# Side-chain changes in a minibinder against a bacterial DUF1905 protein

A phenylalanine on a target helix, flanked by basic side chains, marked the binding site on this bacterial DUF1905 domain-containing protein.

Target sequence: MTNAPRRFTGTLTESGSRAFVELPFDPDDAWGPKDRHYVAGHVGGRRFRGVLDRTALGFVLPLGPAWRRDNGIVPGATIDVELVPEGPLVESLDADIATALDAAPKAGSLFRSIAPFYRKNFVRWITSAKRPETRSARIAEMVNLLATGKIER

Starting binder, 69 residues: GFDLEEFFEDIEEYMEHRFGVRGRRRELRRAFDEAIRILRRNFDEDDLTEFAIIEFLVVYFRAWWRARQ

Predicted complex (target, then binder):
């Protein structure tokens, strides 16, 4: 199981005011289980960032009306999609941070599921520490906040 | 220095998730440019960490949004 990109061709499906592309794979199986899968990549050759939705049909990638208009995409269109989990990924963090998250399953699970901004902000805060003692204290504080369901300090 | 475009994208994501702000990219860009002008007027950018810059922007945009309620 890796965080490797997944590529597929999909059809833009419309349901009410929403439009989406169905995923031909289970992102929990591909990239590991998460409450929310934040993804980046390319859709129709254009740079894309978004979050997957779980439906009765499986996982879908919603495409908003502004994005569809700007890219000339209409319902029924066949679209090339390349997706990867958006970082920071735990597997790519400095070893002390990654080890602390992996040692705390509840905190690690939440870290993997929150929006990239909150992950980046914890990492920026930790890495801005000049002293090792301060860095270690910030890692511990992040783990405690996440373990109690908090995504900000 | 820092990648200002990346910071803007981070703030855009934050505003969407925290306050539900959608479809206001031009308005956010204008506020972002003003926030950066204020930052540069008051600090040497080279003396700041990414964390400090982002924290300033978060505070700025929380106030910006509150003023529009």
């Amino acid at each position: 199981m890796t965080n490797a990109p997944r590529r597929f061709t999909g059809t833009l499906t419309e349901s009410g005011s929403r439009a989406f592309v169905e995923l031909p794979f289970d992102p929990d199986d591909a990239w590991g289980p998460k409450d929310r899968h934040y993804v980046a990549g390319h859709v129709g050759g254009r740079r894309f960032r978004g979050v997957l939705d779980r439906t009765a049909l499986g996982f879908v990638l919603p495409l908003g009306p502004a994005w569809r208009r700007d890219n000339g995409i209409v319902p029924g269109a066949t679209i090339d999609v390349e997706l990867v989990p958006e970082g920071p990924l735990v597997e790519s963090l400095d070893a002390d941070i990654a080890t602390a998250l992996d040692a705390a399953p509840k905190a690690g699970s939440l870290f993997r599921s929150i929006a990239p901004f909150y992950r980046k902000n914890f990492v920026r805060w930790i890495t801005s520490a000049k002293r090792p003692e301060t860095r270690s204290a910030r890692i511990a504080e992040m783990v405690n906040l996440l373990a109690t369901g908090k995504i900000e300090r | 220095g820092f990648d200002l475009e990346e910071f803007f994208e981070d703030i855009e994501e934050y505003m969407e998730h925290r306050f539900g702000v959608r479809g206001r990219r031009r308005e956010l860009r204008r506020a972002f440019d003003e926030a950066i002008r204020i930052l540069r007027r008051n600090f040497d950018e080279d003396d700041l960490t990414e964390f400090a810059i982002i924290e300033f922007l978060v505070v700025y945009f929380r106030a910006w949004w509150r003023a529009r309620q």

That phenylalanine, F117, was contacted by D10, E13 and Y14 of binder helix 1 and by I54 and V58 of helix 3. Acidic binder residues paired with the target's R47, R49, K120, R124 and R153.

All structures and binding changes came from a predictive model, not from measurement. Each variant was made from, and compared with, the best design so far, called the incumbent. All changes were to the binder.

## 1. F51Y

F51Y was strongly disfavored by the calculation. In helix 3, F51 had packed against target R124 and W125. Tyrosine added only a hydroxyl, yet no reliable pose emerged, leaving the cause unclear.

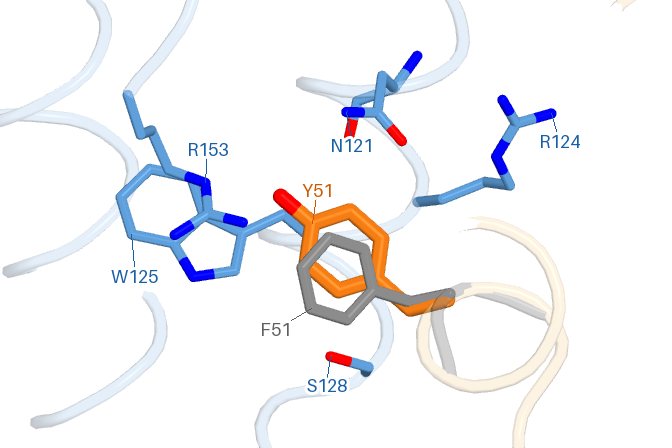
F51Y laid onto the earlier pose near target R124 and W125, with the old side chain gray, the new orange and target residues blue. Throughout, dashed lines are the polar contacts of just the one model drawn; only those that persist from model to model count as bonds in the text.

## 2. H17F and R18H

H17F with R18H was predicted to bind worse. Both original helix 1 residues had grazed target Y118, and H17 also Y38 and A115. The variant could not be placed confidently, and neither change could be singled out.

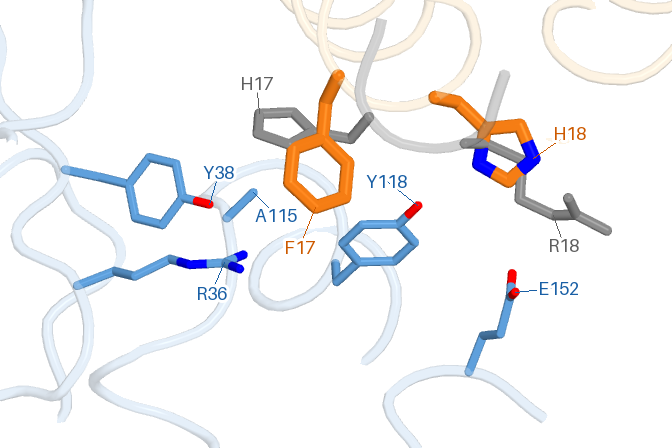
H17F and R18H near target Y38, A115 and Y118.

## 3. F51S

The calculation disfavored F51S. The binding pose was uncertain, but serine probably offered too little surface to replace the ring against target R124 and W125.

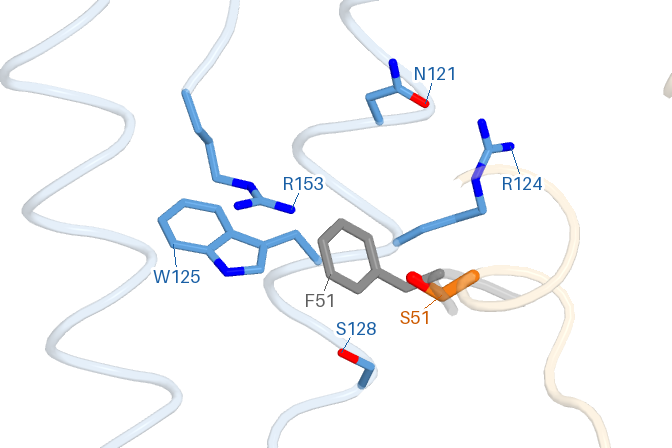
F51S near target R124 and W125.

## 4. R18E and F51I

R18E with F51I was predicted to destabilize the complex greatly. The pair reversed a charge beside target Y118 and replaced the ring against R124 and W125 with a branched chain. Without a dependable pose, either could have been responsible.

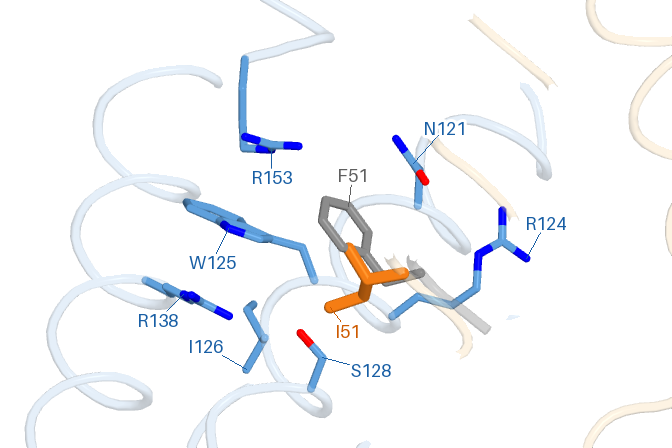
F51I laid onto the earlier pose near target R124 and W125.

## 5. H17T and E55Q

H17T with E55Q was predicted to bind better and became the incumbent. Where histidine had made only glancing contacts, T17 hydrogen-bonded to target Y118. In helix 3, neutral Q55 gave up the salt bridge to target R153. The new hydrogen bond may have outweighed that loss, although the changes were not separated.

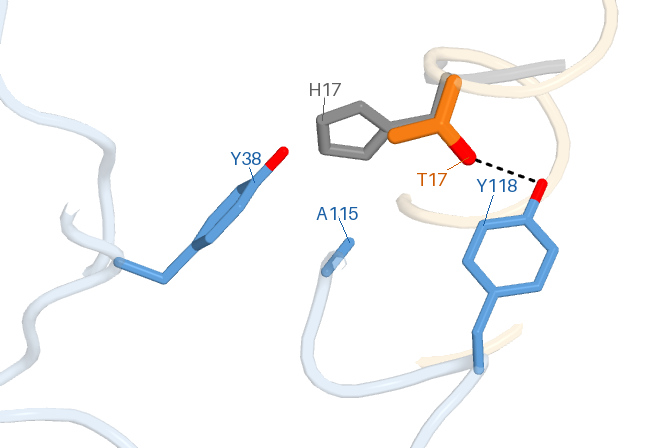
H17T near target Y38, A115 and Y118.

## 6. F51Y and Q55Y

Combining F51Y and Q55Y was disfavored by the calculation. Y51 still packed on target R124 and W125, but Y55 lost glutamine's faint contact with R153 and found no steady partner. The binder also shifted, perhaps to accommodate the added bulk.

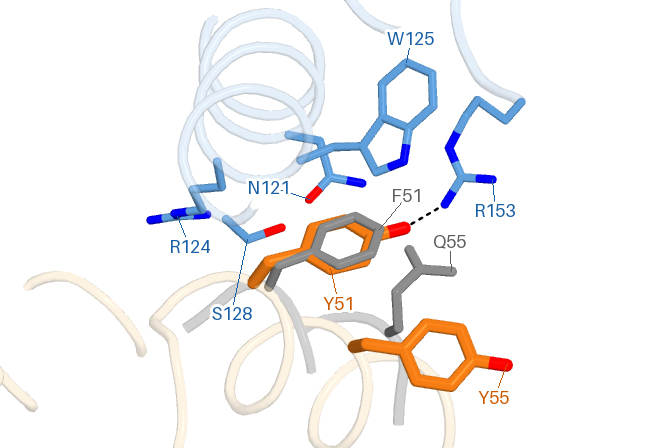
F51Y and Q55Y near target R124, W125 and R153.

## 7. I54W and R62N

I54W with R62N was predicted to bind much worse. In helix 3, I54 had rested on target F117 and R124, while R62 had formed a salt bridge with target E152. Crowding or the lost charge might have mattered, but the pose was too uncertain to tell.

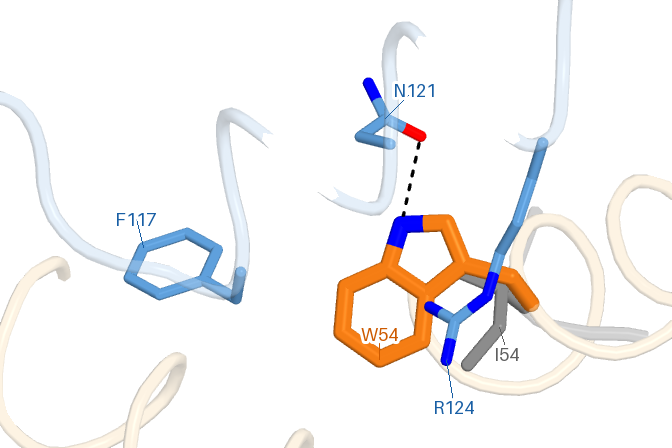
I54W near target F117, N121 and R124.

## 8. E13Q and F51Y

The calculation strongly favored E13Q with F51Y, and both were carried forward. Q13 exchanged glutamate's salt bridge to target R49 for a hydrogen bond and packing. It retained the contact with P116 and the hydrogen bond to the F117 backbone, though not the packing on F117. Y51 lay against target R124 and W125, as phenylalanine had.

Elsewhere, binder E6 gained a salt bridge to R124, while E9 regained one to R47 and made a backbone hydrogen bond with R49. Since F51Y had fared poorly before, the neutral amide may have seated helix 1 better, but E13Q was never tested alone.

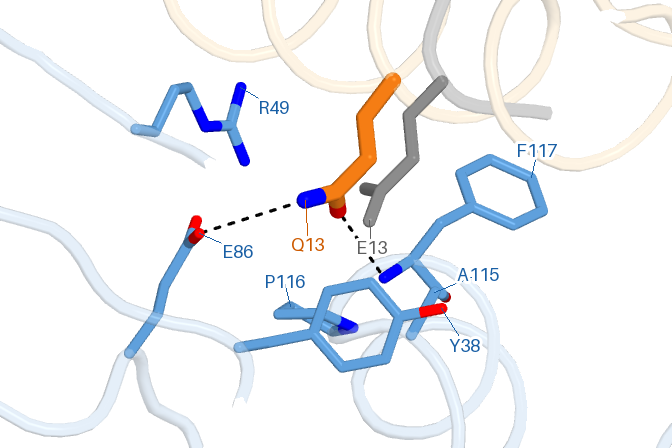
E13Q near target R49, P116 and F117.

## 9. D10A and Y51F

D10A with Y51F was predicted to destabilize the complex substantially, and yielded no credible pose. D10 had packed on target F117 and K120 and formed salt bridges with K120 and R124. Because earlier incumbents had tolerated F51, losing the carboxylate seemed the likelier cause.

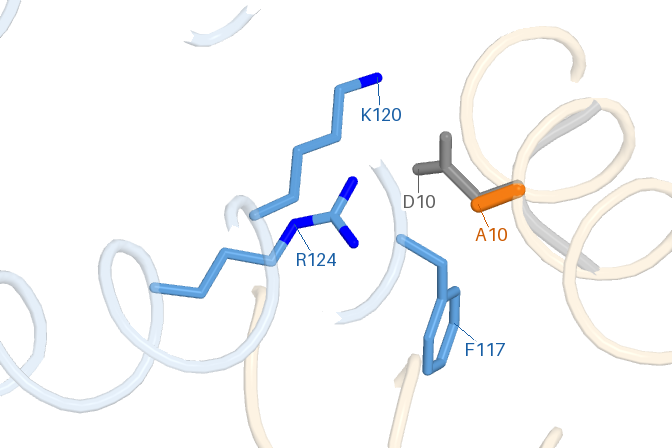
D10A laid onto the earlier pose near target F117, K120 and R124.

## 10. Y14M and I54E

Y14M with I54E was strongly disfavored by the calculation. M14 kept tyrosine's contact with target F117 but not Y118. E54 preserved isoleucine's packing and added a hydrogen bond to target N121 and a salt bridge to R124, while binder D10 left F117 and T17 left A115. Placing a charge against the F117 ring may have cost more than the new bonds returned, though Y14M could also have contributed.

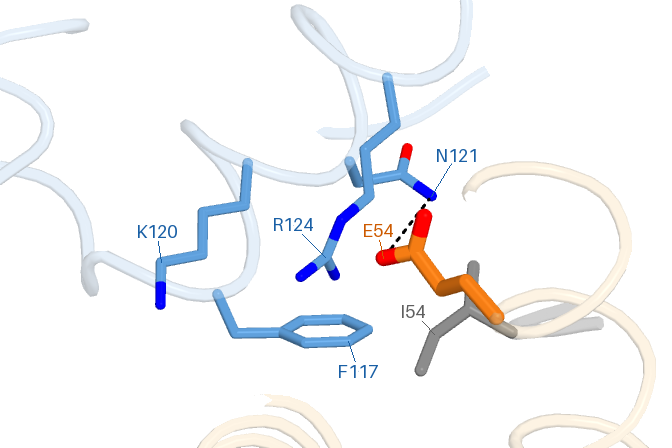
I54E near target F117, N121 and R124.

## 11. E6D and Q13R

Much worse binding was predicted for E6D with Q13R, which had no trustworthy pose. Aspartate shortened the side chain that had reached target K120 and R124. Arginine put a positive charge where Q13 had hydrogen-bonded to target R49. Both lost reach and repulsion were plausible causes.

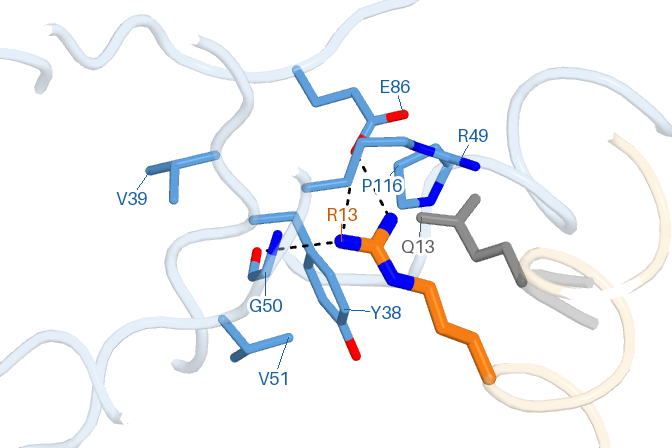
Q13R near target R49, E86 and P116.

## 12. I54W

Alone, I54W was predicted to bind far worse. Tryptophan stayed on target F117 and hydrogen-bonded to N121, but lost isoleucine's contact with R124. Binder D10 gained a salt bridge to R49 and left F117, while E6 lost R124. The bulky indole apparently disturbed helix 1 as well as its own surroundings.

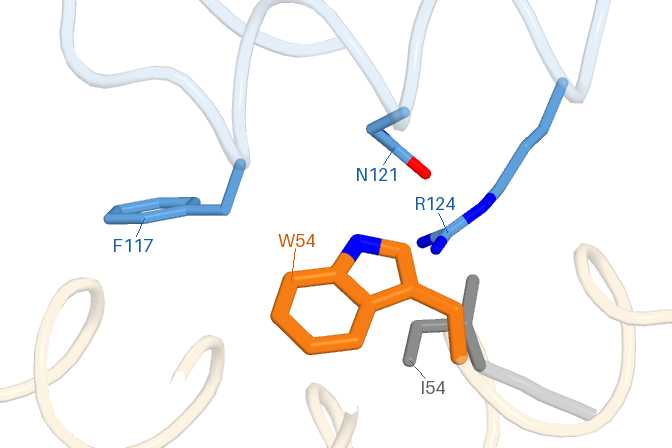
I54W near target F117, N121 and R124.

## 13. D10E and E50Q

The calculation strongly disfavored D10E with E50Q. The longer E10 kept its salt bridge to target R124 but lost the one to K120 and the packing on F117. In helix 3, Q50 still lay on R124 but could not form glutamate's salt bridge. Binder E6 also lost R124, suggesting that the acidic cluster around this arginine depended on side-chain length, charge or both.

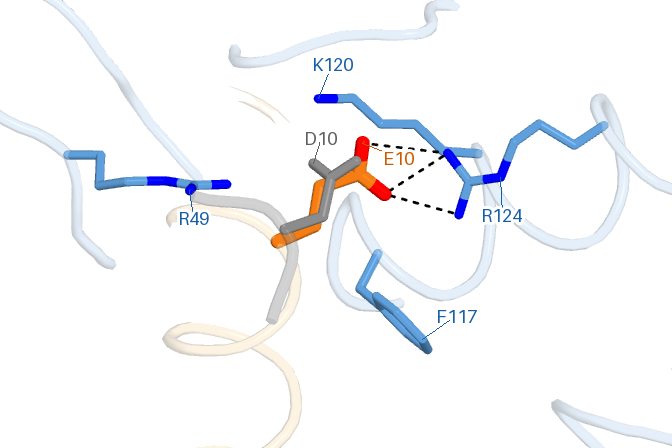
D10E near target F117, K120 and R124.

## 14. I54V

I54V left predicted binding essentially unchanged, and the incumbent was retained. Valine packed on target F117 and R124 just as isoleucine had, so a slightly smaller branched hydrocarbon appeared sufficient.

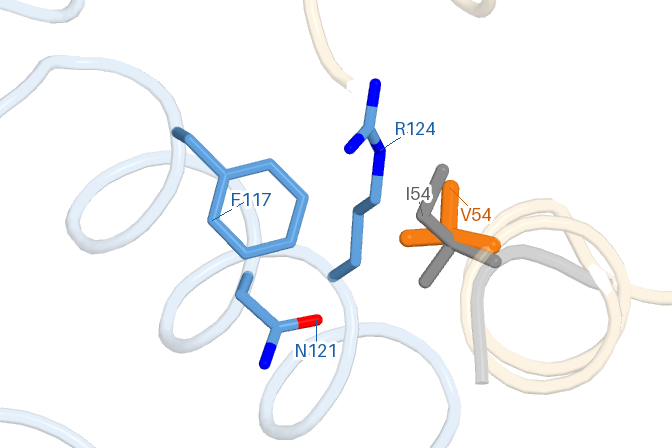
I54V near target F117 and R124.

## 15. R18I

R18I was predicted to destabilize the complex markedly. Both side chains only brushed target Y118, so direct contacts did not explain the result. Binder Y14 lost Y118, T17 lost A115, and D10 gained a salt bridge to R49, hinting at an indirect effect on helix 1.

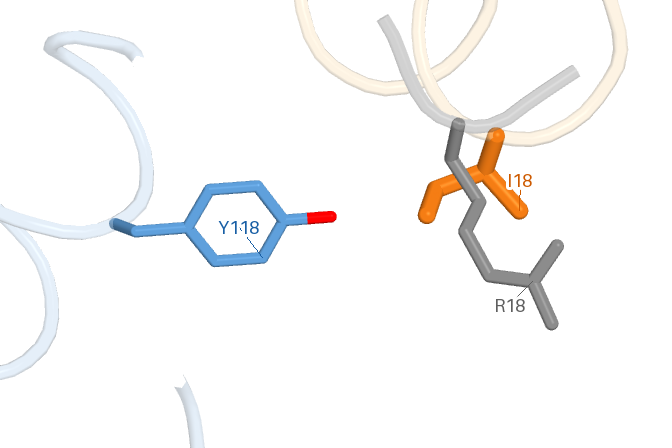
R18I near target Y118.

## 16. T17L

T17L was favored by the calculation and became the incumbent. T17 had by then been packing only on target A115, whereas the longer leucine covered both A115 and Y118, probably burying more nonpolar surface. Binder Q13 gained packing on F117, although Y14 lost Y118 and R62 lost its salt bridge to E152.

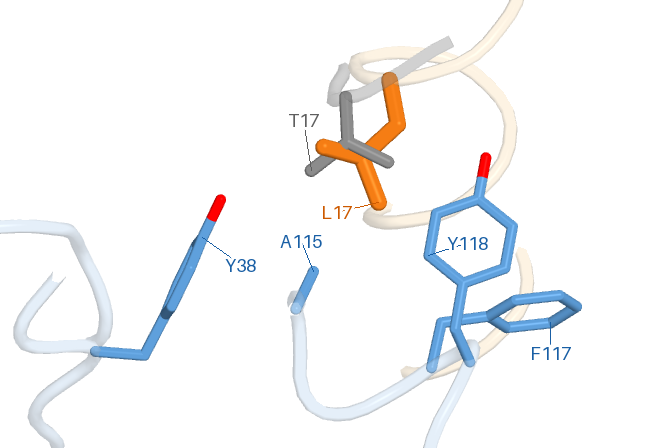
T17L near target A115, F117 and Y118.

## 17. E6K and D10N

E6K with D10N was predicted to bind far worse. Both original acids had formed salt bridges with target K120 and R124. Reversing one charge and neutralizing the other probably removed that attraction, though the model found no convincing pose.

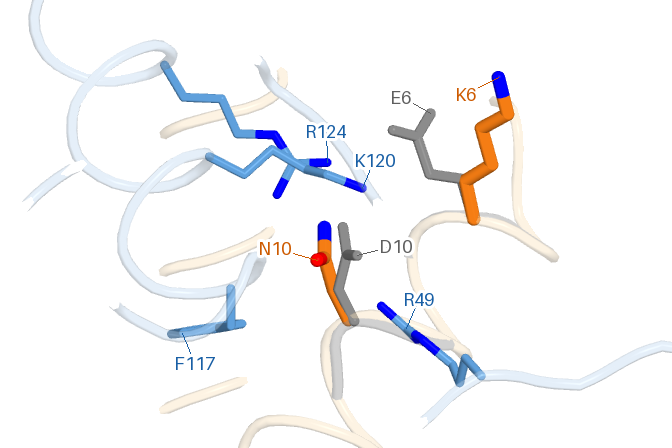
E6K and D10N laid onto the earlier pose near target K120 and R124.

## What the target wanted from a binder

The best design, variant 16, carried E13Q, H17L, F51Y and E55Q. It had a confidently modelled interface and was predicted to bind far better than the start.

Final sequence: GFDLEEFFEDIEQYMELRFGVRGRRRELRRAFDEAIRILRRNFDEDDLTEYAIIQFLVVYFRAWWRARQ

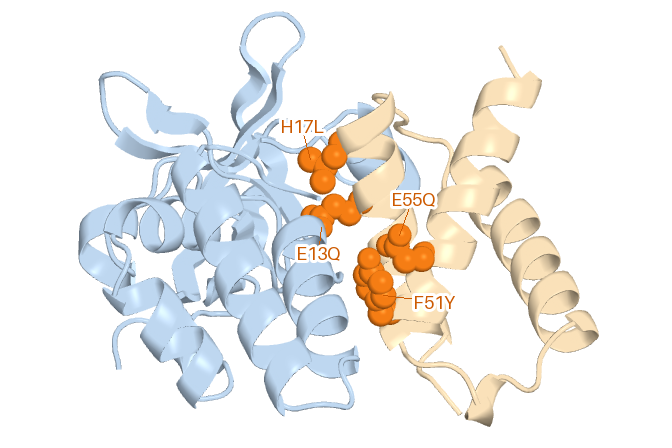
The final complex, with the target pale blue, the binder pale orange and side chains that differ from the start as orange spheres.

The predictions favored a nonpolar center edged with acids. Binder Y14 and I54 covered target F117, and position 54 suited a compact hydrophobic residue, isoleucine or valine. Leucine at 17 spanned target A115 and Y118. An aromatic ring at 51 lay on R124 and W125, with tyrosine favored only alongside E13Q, whose amide hydrogen-bonded to R49 and the F117 backbone.

Around this center, binder E6 and D10 paired with target K120 and R124, E50 with R124, and E9 with R47. The salt bridges to R153 and E152 appeared dispensable.

The calculations argued against tryptophan at 54, serine at 51 and isoleucine at 18. On the weaker evidence of paired changes, they also disfavored altering the acids at 6, 10 and 50, arginine at 13 and a charge at 54. New polar bonds alone did not ensure better predicted binding.